The target is a cytotoxic translational repressor from a toxin-antitoxin stability system of Taylorella asinigenitalis. Its site comprised an N-terminal strand and a neighboring helical surface, and the binder was a nanobody.

Target sequence: MYTIYETDIFISKVDKLLSTEERLKLCSYLSLNPYIGDVIPASGGCRKFRWEINNTGKRAGLRVIYKINLMHGEIYLLYIYRKSEISNLKSKFIEGLVRRNNESQ

Starting nanobody: QVQLQESGGGLVQAGGSLRLSCAASGTTVSTNASGWYRQAPGKEREFVATINSGGSTYYADSVKGRFTISRDNAKNTVYLQMNSLKPEDTAVYYCAVLDFSRGARFYWGQGTQVTVSS

In silico complex, binder last:
């Protein structure tokens, strides 16, 4: 089982996307399934997976970017976005998320 | 340091009741989200109930009408009242907290065994 940490950037995005209950469901799922996401090439080990919610009668197709610290049993939630808003994230952007998280640790 | 300590588990006959407690330290249950999850042998851990910071509650369909999540803010404790217990409720029950202080963090408790005999 893994401890989940939300980064400041993740929090700023997730507050607009998920209720507290939905956030708790996301965190509990990922804590129990740390390897569910696909590895993002050239990202320093970041992973991406789909998360779907039924928000106000419409399904929201979300994407979650995260990284696992296996040595400490930790997962860092780095970014969350709607698939409809962003088709692909650039490797340089994802590297920036990791760098910012490492510096704030 | 966040610590979650469950208690109140045990052996009970079908139709009986138990009340689980989750005493929290290093986090404040009144300002965060809390929940109960359970894991039966050979099965994945599943959602049971949550209570958010505003006091709204949510339940898995399998426990609605039988289980009640609540909290005592003065004791910093979350409860799960389990009534009309069935053998299929047998599991280890885990408390969980999503703590929103210092960049939200999610924690699990140690678990407490509930065994419902027929």
């Amino acid at each position: 089982m893994y401890t989940i940490y939300e980064t400041d950037i993740f929090i700023s995005k997730v507050d607009k996307l998920l209720s507290t209950e939905e956030r708790l469901k996301l965190c509990s799922y990922l804590s129990l399934n740390p390897y569910i996401g696909d590895v993002i090439p050239a990202s320093g080990g970041c992973r991406k997976f789909r998360w779907e919610i039924n928000n106000t009668g419409k399904r929201a197709g979300l994407r979650v970017i995260y990284k696992i610290n296996l040595m400490h049993g930790e997962i860092y939630l780095l970014y969350i976005y709607r698939k409809s808003e962003i088709s692909n994230l650039k490797s340089k952007f994802i590297e920036g998320l990791v760098r910012r998280n490492n510096e704030s640790q | 340091q966040v610590q979650l300590q469950e208690s109140g588990g045990g052996l009970v006959q079908a139709g009986g009741s138990l009340r689980l407690s989750c005493a929290a330290s290093g986090t404040t249950v009144s300002t965060n989200a809390s929940g109960w999850y359970r894991q039966a042998p050979g099965k994945e851990r599943e959602f049971v109930a949550t209570i958010n910071s505003g006091g709204s509650t949510y339940y898995a369909d399998s426990v609605k009408g039988r289980f009640t999540i609540s909290r005592d803010n003065a004791k910093n404790t979350v409860y799960l009242q389990m009534n009309s217990l069935k053998p299929e409720d047998t599991a280890v029950y885990y408390c969980a907290v999503l703590d929103f202080s210092r960049g939200a963090r999610f924690y699990w408790g140690q678990g407490t065994q509930v065994t419902v005999s027929s």

Residues are numbered sequentially along each chain, without antibody numbering conventions. All structures and binding outcomes were computed, and none was tested by experiment. Each variant was made from and compared with the parent sequence, meaning the best design up to that point.

The first variant was A104Y, in the binder's CDR3. The alanine lay against target E6, sharing a backbone hydrogen bond with it. The variant was predicted to bind less avidly than the parent sequence. It could not be placed reliably on the target, perhaps because tyrosine was too large to fit beside the strand.

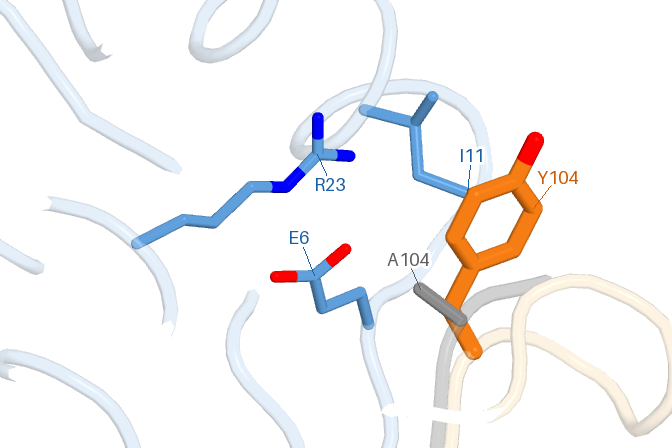
A104Y beside target E6, I11 and R23, with the old side chain gray, the new one orange and target residues blue. In every panel, a dashed line is a polar contact in that particular model; a bond that most other predictions lack is treated as absent in the text.

S53E changed a CDR2 serine that had no consistent target contact. Carrying it, the binder formed a predicted interaction that roughly matched that of the parent sequence. The longer glutamate hydrogen-bonded to target T20, possibly gaining no more than it cost to shed water. The mutation was not kept.

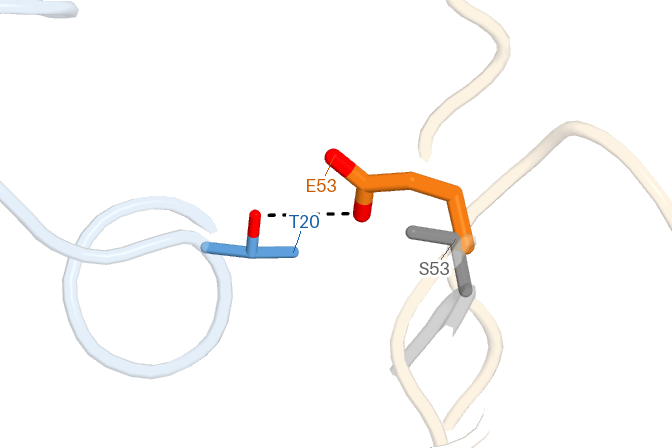
S53E with target T20.

L98T+F106I altered CDR3. L98 rested on target R23 and L24, while F106 made a backbone hydrogen bond to target I4 and touched I4, L24, C27, S28 and S31. Versus the parent sequence, the pair was predicted to bind far worse. No dependable binding mode emerged. Both replacements were smaller and β-branched, and may have left gaps against the helix.

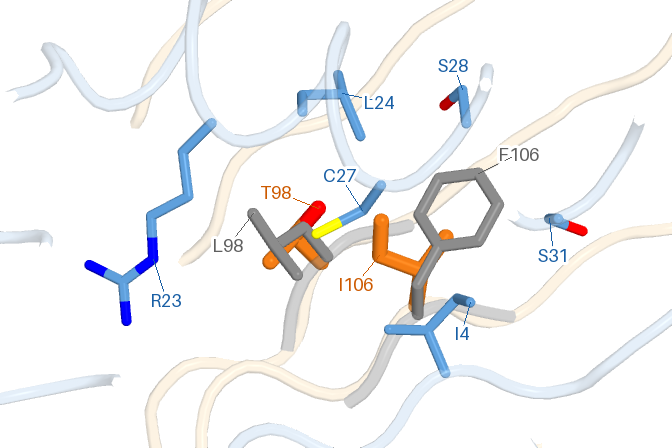
L98T+F106I with target I4, R23, L24, C27, S28 and S31.

A104M+F106H replaced both residues whose backbones bonded to the target strand, at E6 and I4. This variant was expected to bind much less avidly than the parent sequence, and its position was uncertain. A polar histidine may have suited the surface around target I4 and L24 poorly, though the methionine could also have contributed.

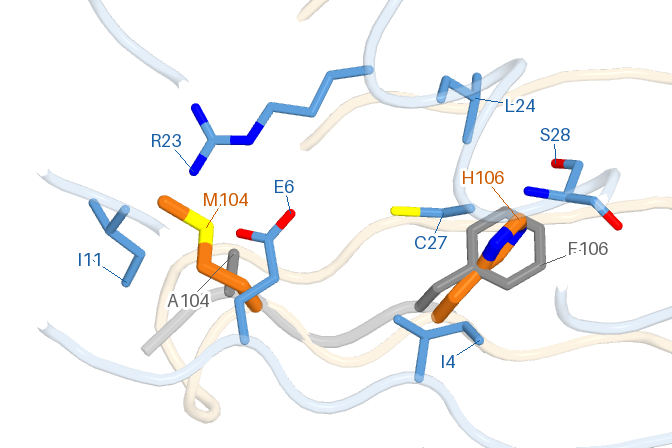
A104M+F106H with target I4, E6, I11, R23, L24 and C27.

F100S+F106L removed the rings that lay on target T20 and between the target's strand and helix, respectively. The modelled interaction was weaker than that of the parent sequence, with no well-defined placement. Lost nonpolar contact at either position was a plausible cause.

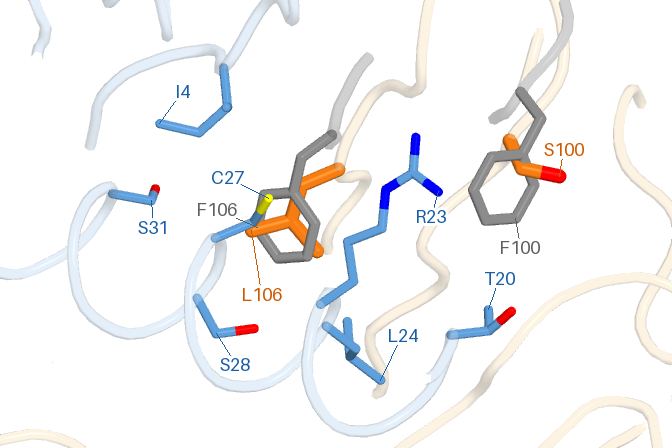
F100S+F106L with target I4, T20, L24, C27, S28 and S31.

Y58D+R105K changed a CDR2 tyrosine touching target E21 and a CDR3 arginine lying on target Y5. Versus the parent sequence, it was predicted to bind about equally well. D58 formed a salt bridge with target K25, and K105 still lay on Y5, but binder R45 and Y107 lost contact with target M1 and T3, respectively. Gains and losses may have cancelled, and neither mutation was retained.

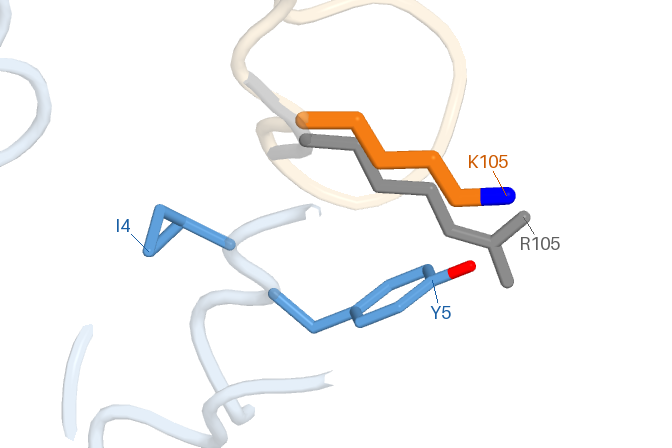
R105K with target I4 and Y5.

In D99E+A104H, the aspartate had no regular target partner, and the alanine was the one bonded to target E6. The variant was predicted to bind more avidly and became the parent sequence. H104 preserved the backbone bond and reached target I11, while binder L98 gained contact with target E6 and C27. Histidine, smaller than tyrosine, may have filled the space without crowding it. E99 still lacked a stable contact, but an indirect contribution could not be excluded.

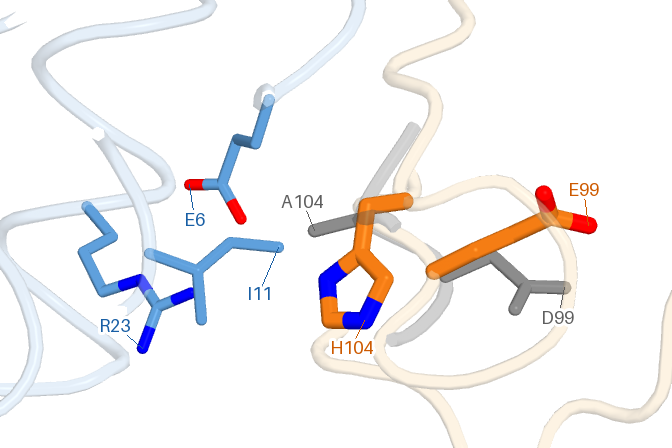
D99E+A104H with target E6, I11 and R23.

Y107I replaced a CDR3 tyrosine that by then only grazed target T3. Carrying it, the binder formed a stronger predicted interaction than the parent sequence did, so the mutation was kept. Isoleucine also just brushed T3; elsewhere, binder N52 regained contact with target T20 and binder L98 lost target E6. These contacts did not explain the gain, although isoleucine's preference for an extended backbone may have steadied CDR3.

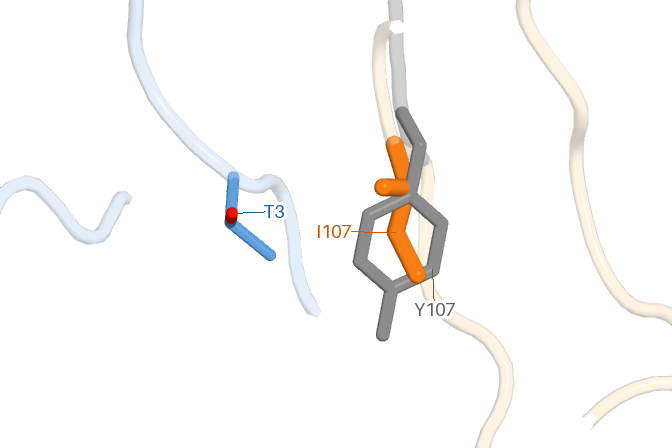
Y107I with target T3.

N52Q+L98V lengthened the CDR2 residue on target T20 and shortened the leucine on target R23 and L24. Versus the parent sequence, predicted binding was far worse, and the model found no convincing arrangement. Valine may have fitted the helix poorly, or glutamine may have crowded T20.

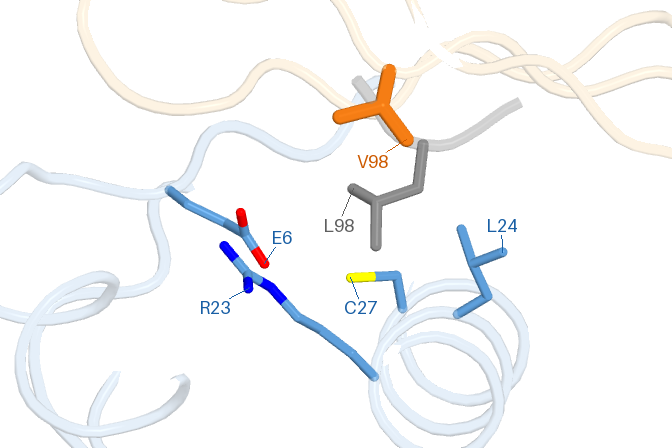
L98V with target E6, R23, L24 and C27.

S53E+Y58N revisited the serine without a steady partner and the tyrosine on target E21. The variant was expected to bind more avidly and became the parent sequence. E53 again hydrogen-bonded to target T20, while N58 scarcely reached E21. S53E alone had been neutral, which pointed toward Y58N or the combination, but that test had used an earlier parent sequence.

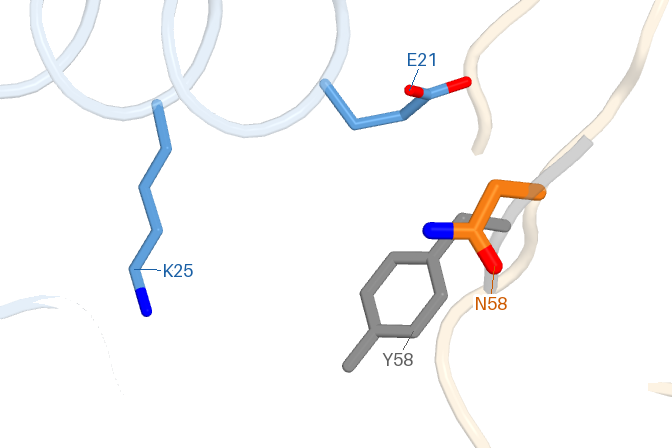
Y58N with target E21 and K25.

H104E+F106M changed the histidine that bonded to target E6 and touched I11, along with the phenylalanine spanning strand and helix. The computed interaction was much weaker than that of the parent sequence, and the binder's placement was unresolved. Glutamate could have been repelled by target E6, and flexible methionine may have been a poor substitute for a flat ring.

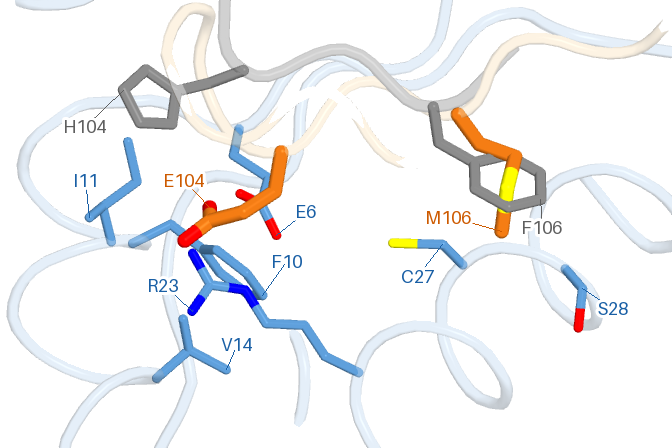
H104E+F106M laid onto the parent sequence's pose, with target E6, F10, I11, R23, C27 and S28.

E53T+F100R replaced the glutamate bonded to target T20 and the phenylalanine covering target T20 and R23. Versus the parent sequence, it was predicted to bind worse. T53 made no lasting contact. R100 still touched T20 and R23, hydrogen-bonded to T20 and formed a salt bridge with target D15, but brought its positive charge close to R23. Binder N58 gained a hydrogen bond to target E21, while binder A33 left target L24. Repulsion and lost contacts may have outweighed the new bonds.

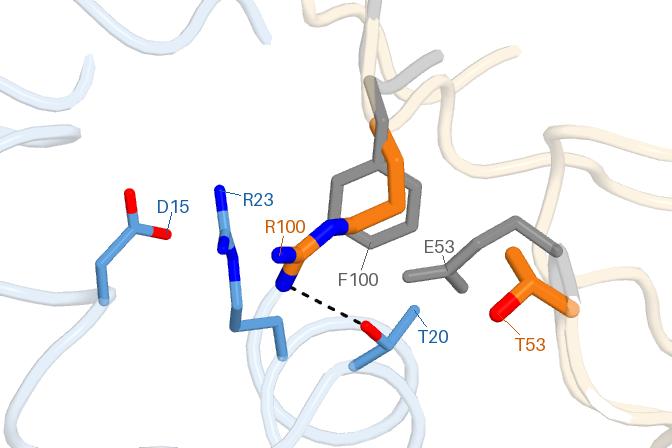
E53T+F100R with target D15, T20 and R23.

L98P+G103A changed the leucine on target R23 and L24 and a glycine that skimmed target Y5. The variant was predicted to bind far less avidly than the parent sequence and could not be positioned with confidence. Both mutations restricted the backbone, so either may have distorted CDR3, and proline also removed leucine's reach.

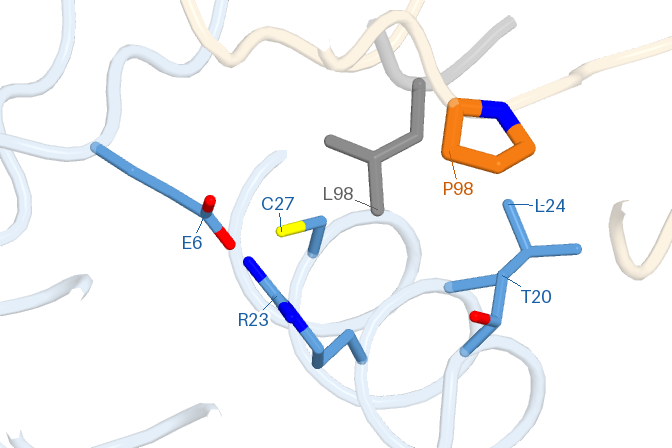
L98P with target E6, T20, R23, L24 and C27.

T50R+F106M replaced a CDR2 threonine resting on target L24 and the phenylalanine that shared this partner. Carrying both, the binder formed a far weaker predicted interaction than the parent sequence did, with no trustworthy geometry. A long, charged arginine beside nonpolar L24 and the loss of the ring were both possible causes.

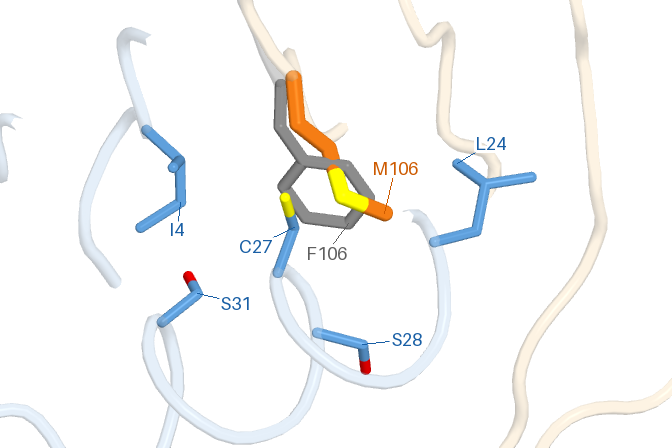
F106M with target I4, L24, C27, S28 and S31.

N58H+L98I altered the asparagine at the fringe of target E21 and the leucine on target R23 and L24. Versus the parent sequence, it was expected to bind far worse. Both new residues kept the old contacts, which left the drop unexplained. Still, isoleucine was β-branched like the threonine and valine tried there, hinting that shape mattered at position 98.

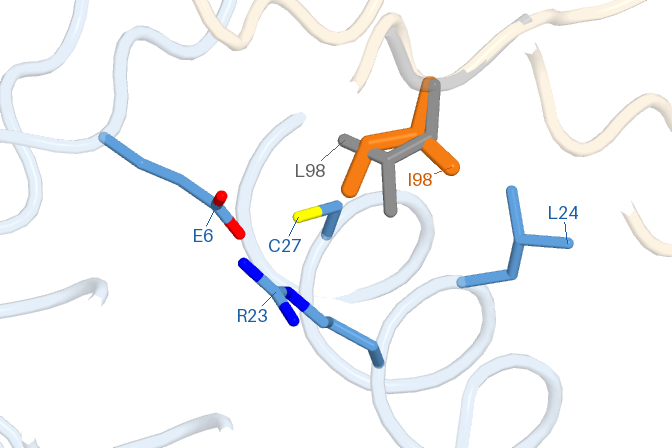
L98I with target E6, R23, L24 and C27.

T50F+R105G changed the threonine on target L24 and the arginine on target Y5. The variant was predicted to bind much less avidly than the parent sequence. F50 spread over target T20, E21 and L24, whereas G105 only grazed target I4 and Y5. Binder Y37 and N58 gained hydrogen bonds to target S28 and E21, respectively, and binder A33 lost L24. Glycine may have loosened CDR3 while uncovering Y5, or the larger F50 may have displaced its neighbors.

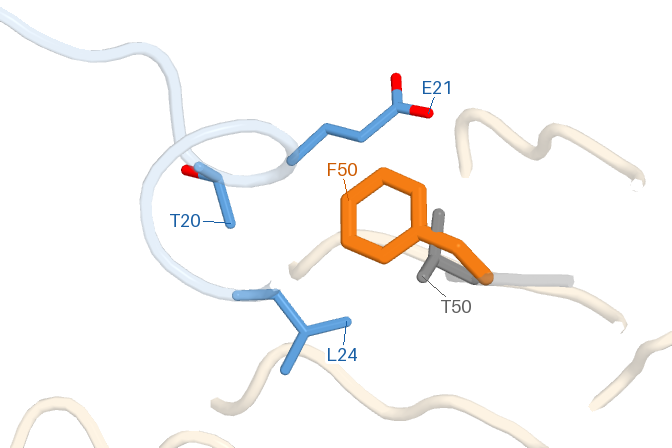
T50F with target T20, E21 and L24.

The best design overall carried S53E+Y58N+D99E+A104H+Y107I. It had a confidently modelled interface and was predicted to bind far better than the starting nanobody.

Final nanobody: QVQLQESGGGLVQAGGSLRLSCAASGTTVSTNASGWYRQAPGKEREFVATINEGGSTNYADSVKGRFTISRDNAKNTVYLQMNSLKPEDTAVYYCAVLEFSRGHRFIWGQGTQVTVSS

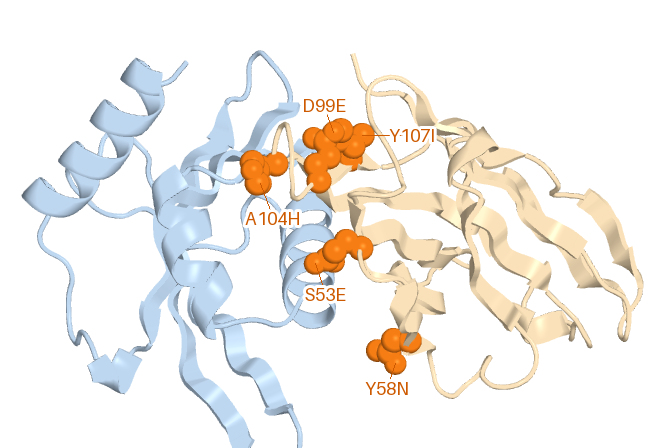
The final complex, with the target pale blue, the binder pale orange and the side chains that differ from the start as orange spheres.

The predictions favored a CDR3 that paired with the target strand, through backbone bonds from binder positions 104 and 106 to target E6 and I4, while covering the helix with nonpolar side chains. Phenylalanine was preferred at binder position 106, leucine at 98 and phenylalanine at 100. Every variant replacing them fared worse, although none changed one of them alone. Histidine at 104 reached target I11, and a long arginine or lysine at 105 covered target Y5.

Around this core, the small binder residues A33 and T50 met target L24, and binder N52 and E53 met target T20. Framework residues Y37, R45, Y94 and W108, never mutated, together covered target M1, S28, S31 and L32. At the margins, the predictions favored isoleucine over tyrosine at binder position 107, and asparagine at 58 when paired with E53.

They argued against tyrosine at binder position 104 and, less directly, against β-branched residues or proline at 98, large residues at 50, glycine at 105, and like charges near target E6 or R23. A new hydrogen bond or salt bridge did not by itself ensure better predicted binding.